# Varying an antibody Fv against a bacterial SRPBCC protein

The target was a bacterial SRPBCC family protein, or possibly one domain of it. The site lay mostly on β-strands, where charged side chains mingle with exposed hydrophobic ones.

Target sequence: MSEYEFVTVWNIDAPVERVWDVIENADAWPEWWKGVLSVTELEKGGDNGVGSIRRTVWRSALPYKLEFDGEVLRVERLKLIEARAFGELDGHGLWQFEAVSDDRARVQYDWRVKTTKAWMNLLAPVARPFFRWNHDTIMSWGEEGLKERLAR

Starting Fv: VH: QVQLVQSGAEVKKPGASVKVSCRASGYTYKHPADSWVRQAPGQGLEWMGWIRPNSGNTDYSQKLQGRVTMTTDTSTNTVYMELRTLQSDDTAVYYCARERRVKVDENGYVLDYVWGQGTTVTVSS VL: DVVMTQSPLSLPVTLGQPASISCRSSQSLPIEFLDGGLNWFQQGPGQSPRRLIYKVSERLSGVPDRFSGSGSGTDFTLKISRVEAEDVGVYYCMQNSFHPPTFGGGTKVEIK

All structures and outcomes were computed from models, not measured. Numbering is sequential along each chain, and the parent is the best design at the time.

## 1. Heavy-chain L111D and light-chain E32D

Predicted affinity after L111D/E32D stood far below the parent's. Heavy-chain L111 (CDR-H3) had rested against target R84, and light-chain E32 (CDR-L1) had grazed target L94. Aspartate could in principle pair with arginine, but the variant could not be placed reliably, so no contacts explained the drop.

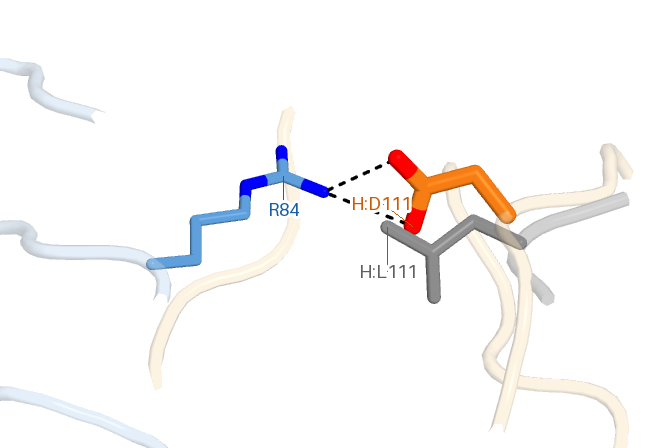
Heavy-chain L111D near target R84, with the old side chain gray, the new one orange and target residues blue. Throughout, dashed lines are the polar contacts of just the one model drawn; the text goes by what most predictions agree on, which may be fewer bonds.

## 2. Heavy-chain E106P

E106P left the modeled grip about as it was. In CDR-H3, glutamate had only brushed target N48, while proline hydrogen-bonded to it through the backbone. The acidic side chain seemed dispensable.

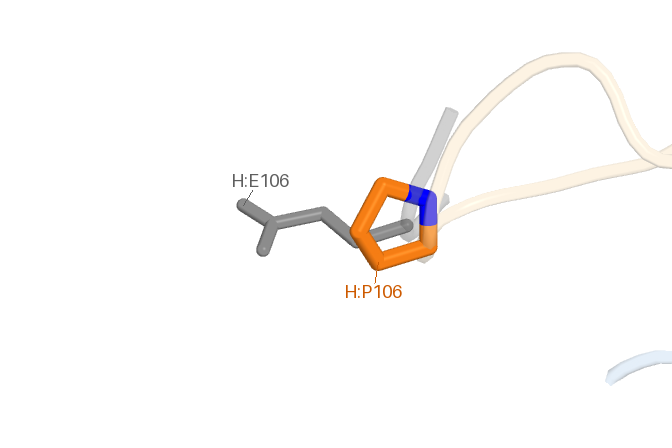
Heavy-chain E106P, with no target residue near enough to draw.

## 3. Heavy-chain Y29W and light-chain S97Y

According to the prediction, Y29W/S97Y held the target about equally well. Heavy-chain W29 (CDR-H1) kept tyrosine's packing and hydrogen bond with target E71 but lost the bond to R84. Light-chain Y97 (CDR-L3) retained the backbone bond to target R112, lay against R112 and E5, and hydrogen-bonded to E5. Gains and losses may have canceled.

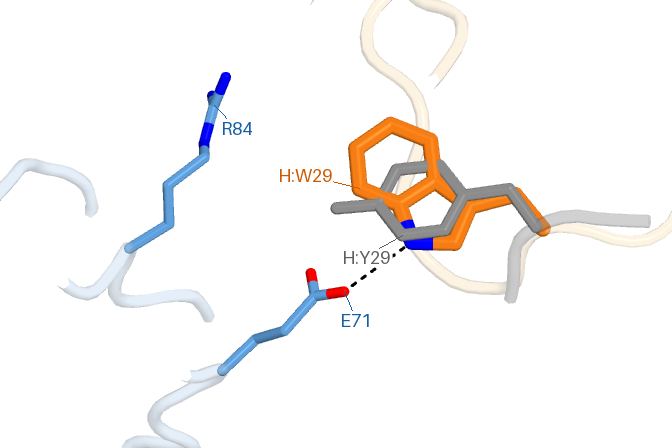
Heavy-chain Y29W beside target E71 and R84.

## 4. Light-chain F33Y

With F33Y, the computed complex stayed about as stable. The CDR-L1 phenylalanine had covered target H92, G93, L94, D110 and R112, whereas tyrosine only skimmed the last three. The contacts did not explain why this cost so little.

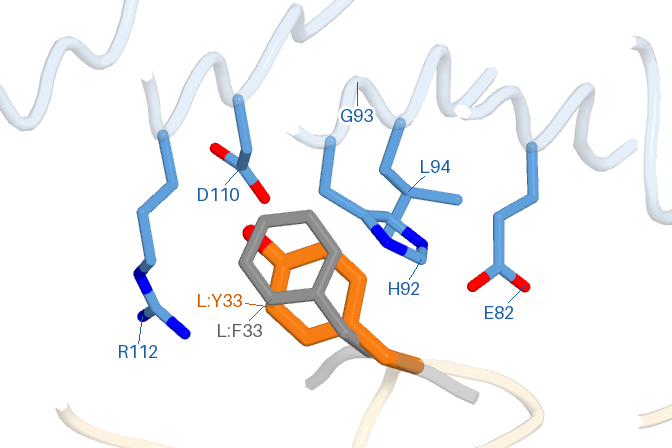
Light-chain F33Y among target H92, G93, L94, D110 and R112.

## 5. Heavy-chain H31Y

Predicted affinity after H31Y rose above the parent's. The CDR-H1 histidine had leaned on target F86. Tyrosine kept that contact, reached I53 and hydrogen-bonded to D69, so its longer, hydroxyl-tipped ring probably suited a hydrophobic patch with an acidic edge. This variant became the parent.

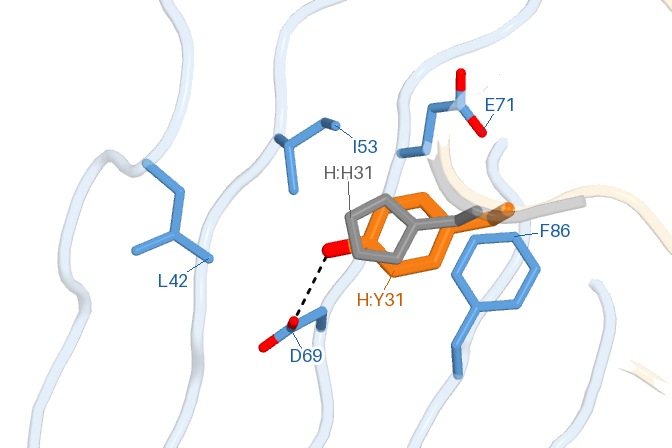
Heavy-chain H31Y near target I53, D69 and F86.

## 6. Heavy-chain Y29L and light-chain F33Y

Y29L/F33Y loosened the modeled grip. Heavy-chain L29 could not hydrogen-bond to target E71 and scarcely reached it, although heavy-chain K30 gained contact with target I53. Light-chain Y33 kept target H92, L94 and R112 but lost G93 and D110. Since F33Y alone had been tolerated in the earlier parent, Y29L was the likelier cause.

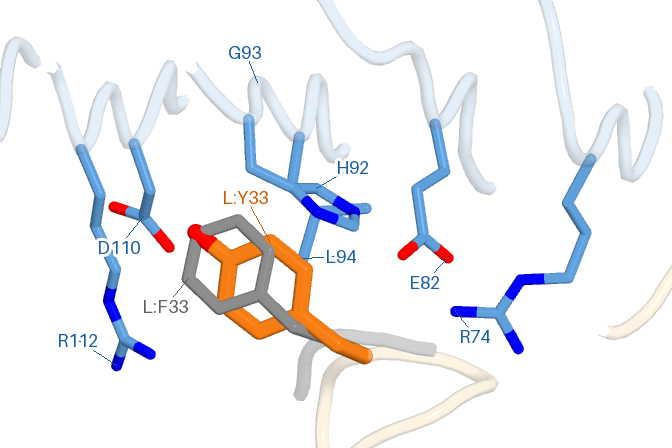
Light-chain F33Y beside target H92, L94 and R112.

## 7. Heavy-chain L111F and light-chain E32I

L111F/E32I was predicted to make the binder better at holding the target. Heavy-chain F111 added target L73 to leucine's contact with R84. Light-chain I32 settled against target D110, where glutamate had merely grazed L94. Broader packing and removal of an acid near D110 could each have helped. Both changes were carried forward.

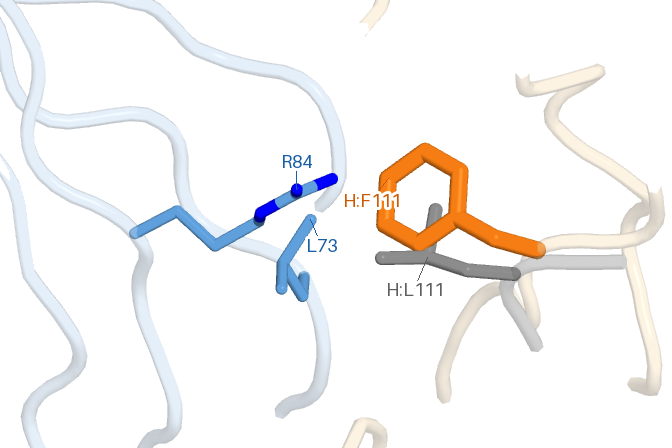
Heavy-chain L111F beside target L73 and R84.

## 8. Light-chain L34V

After L34V, the computed complex remained about as strong. The shorter CDR-L1 side chain traded target L73 for R74 and E82. The backbone hydrogen bond to E82 survived, which may explain the tolerance.

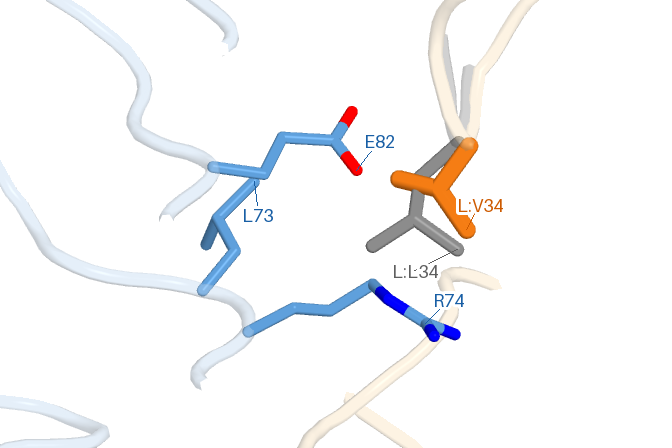
Light-chain L34V near target L73, R74 and E82.

## 9. Heavy-chain Y31H/F111L

Predicted affinity after Y31H/F111L was roughly level with the parent's. Heavy-chain H31 lost target I53 but kept F86, heavy-chain L111 reached both target L73 and R84, and light-chain L34 picked up target R74. Only light-chain E32I now distinguished this variant from the start, suggesting that it contributed and that the two larger rings were not essential alongside it. The parent kept Y31 and F111.

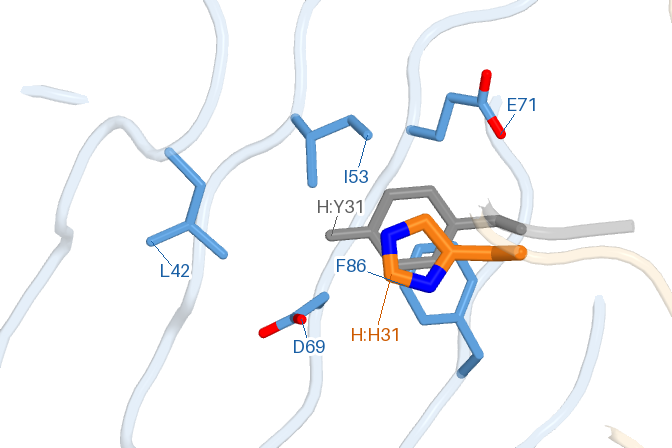
Heavy-chain Y31H near target I53, D69 and F86.

## 10. Heavy-chain Y31V/R52D

Y31V/R52D left the modeled hold much looser. Heavy-chain V31 lost target I53 and F86 and found no lasting partner. Heavy-chain R52 (CDR-H2), despite lying near the like-charged target R84, had rested on F86 and formed a salt bridge with D90. Aspartate instead faced D90 with a probably repulsive charge. The links from heavy-chain Y29 and K30 to target E71 and E43, respectively, also vanished.

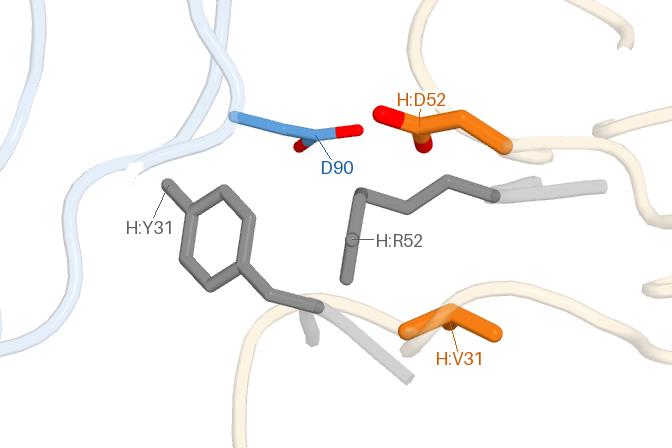
Heavy-chain Y31V/R52D with target D90, the old binder overlaid on the new pose.

## 11. Heavy-chain E106F

In the prediction, E106F made the binder neither clearly better nor worse. Both residues bonded to target N48 through the backbone, and the ring found nothing to lie against. Light-chain D35 lost a hydrogen bond to target H92 without evident cost.

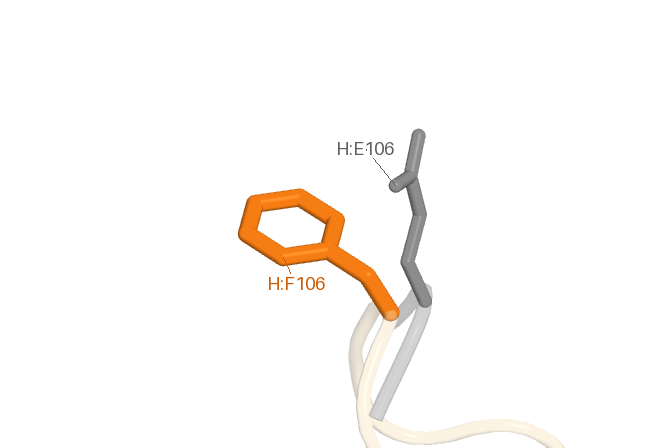
Heavy-chain E106F, with no target residue within drawing range.

## 12. Heavy-chain R101N/Y109R

Owing to R101N/Y109R, both in CDR-H3, the computed complex weakened. Heavy-chain N101 reduced the salt bridge with target E71 to a hydrogen bond, a plausible cause. Heavy-chain R109 preserved contact with target V50 and the backbone bond to L73, though it put a charge beside hydrophobic surface. Light-chain contacts also shifted, and a new salt bridge from heavy-chain D105 to target R74 did not make up the difference.

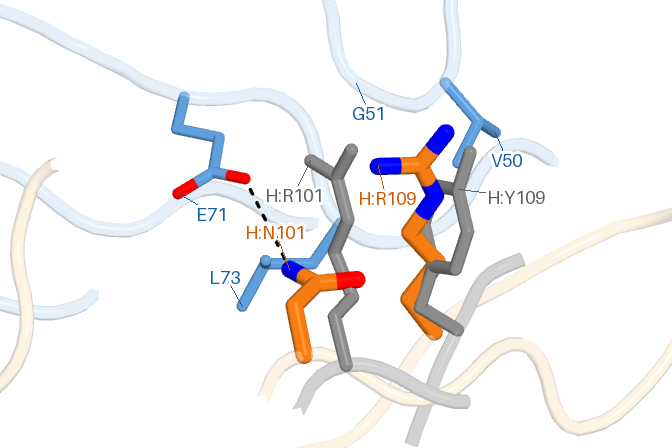
Heavy-chain R101N/Y109R near target V50, G51, E71 and L73.

## 13. Light-chain I32K

Predicted affinity after I32K about matched the parent's. Lysine kept isoleucine's packing against target D110 and added salt bridges to E5 and D110. The cost of stripping water from these charges may have offset their attraction.

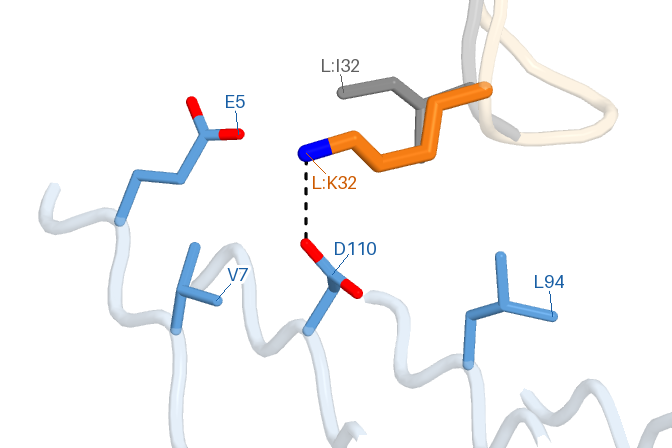
Light-chain I32K near target E5, L94 and D110.

## 14. Heavy-chain S55N/G108S

S55N/G108S tightened the modeled grip. In CDR-H2, heavy-chain S55 had lacked a stable partner, and asparagine just reached target G87. In CDR-H3, heavy-chain S108 sat against target R74, where glycine had only skimmed V50, L73 and R74. Heavy-chain N107 exchanged contact with target E76 for a hydrogen bond to N48, and heavy-chain Y109 gained target G51. The loop may have seated better, but neither change was tested alone. This variant became the parent.

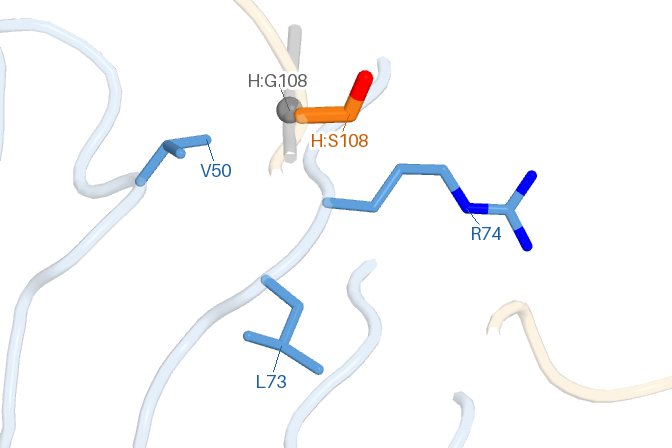
Heavy-chain G108S beside target V50, L73 and R74.

## 15. Heavy-chain R52Y and light-chain I32S

R52Y/I32S was predicted to make the binder far worse at holding the target. Heavy-chain Y52 lay against target F86 and D90 but could form no salt bridge. Light-chain S32 swapped packing against target D110 for a hydrogen bond to R112. Heavy-chain W50 lost target M1 and D90, and heavy-chain K30 lost its bridge to target E43, despite new contacts from heavy-chain Y31 and light-chain L34. Both replacements of R52 thus accompanied large drops, implicating its positive charge, though neither came alone.

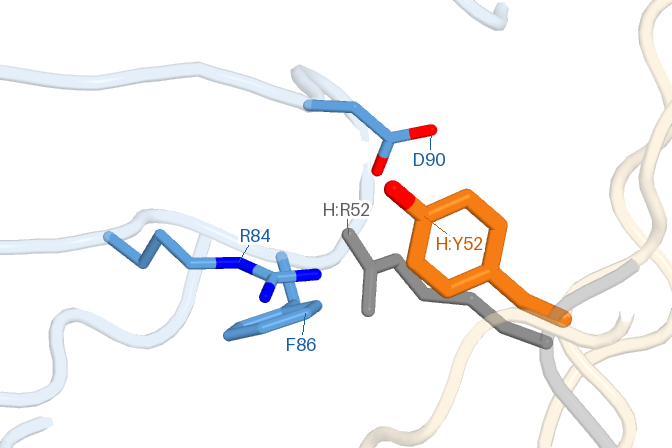
Heavy-chain R52Y near target R84, F86 and D90.

## 16. Heavy-chain S108T/Y109W

With S108T/Y109W, the computed complex held about as before. Heavy-chain T108 still met target R74. Heavy-chain W109 lost target G51 but kept V50 and the backbone bond to L73. Heavy-chain Y29 bonded to target R84 and light-chain L34 reached target R74, with no net benefit.

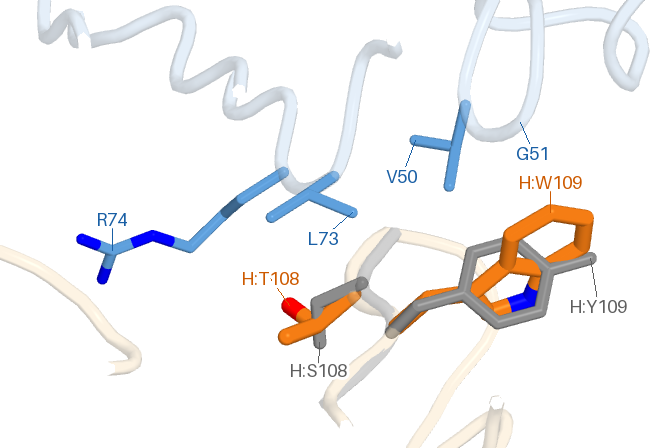
Heavy-chain S108T/Y109W near target V50, G51, L73 and R74.

## What the target wanted from a binder

Variant 14 was the best design, carrying heavy-chain H31Y/S55N/G108S/L111F and light-chain E32I. It was predicted to bind far better than the start, with a confidently modeled interface.

Final Fv: VH: QVQLVQSGAEVKKPGASVKVSCRASGYTYKYPADSWVRQAPGQGLEWMGWIRPNNGNTDYSQKLQGRVTMTTDTSTNTVYMELRTLQSDDTAVYYCARERRVKVDENSYVFDYVWGQGTTVTVSS VL: DVVMTQSPLSLPVTLGQPASISCRSSQSLPIIFLDGGLNWFQQGPGQSPRRLIYKVSERLSGVPDRFSGSGSGTDFTLKISRVEAEDVGVYYCMQNSFHPPTFGGGTKVEIK

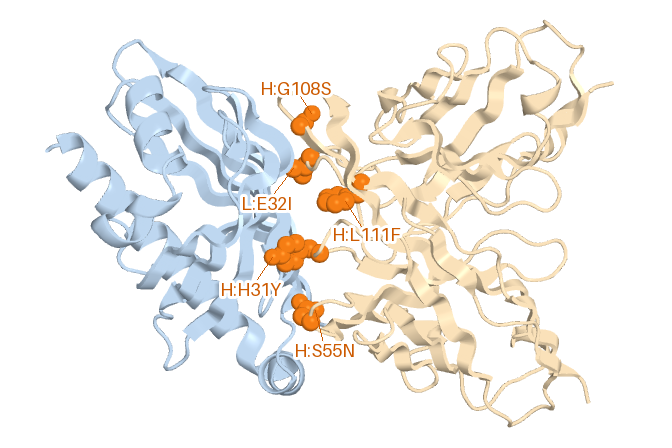
The final complex, with the target pale blue, the binder pale orange and side chains differing from the start as orange spheres.

The predictions favored keeping complementary charges, particularly heavy-chain R52 against target D90 and heavy-chain R101 against target E71. Heavy-chain K30, D59 and E99 also paired with target E43, K114 and R84, respectively, but were never varied.

On the heavy chain, they favored a hydrogen-bonding aromatic at 29 for target E71, tyrosine at 31 for target I53 and F86, and phenylalanine or leucine at 111 for target L73 and R84. Serine or threonine at 108 and an aromatic at 109 suited the CDR-H3 stretch whose backbone bonded to target L73 and V75. Position 106 was permissive.

On the light chain, they favored isoleucine or lysine at 32 near target D110, an aromatic at 33 over target H92 and L94, and leucine or valine at 34.

They argued against replacing heavy-chain R52 or R101, or placing leucine at 29, valine at 31 or aspartate at 111 in that chain. Each warning came from paired changes, so the partners (heavy-chain Y109R and light-chain E32D and I32S among them) remained suspect too. Extra contacts alone often brought no predicted gain.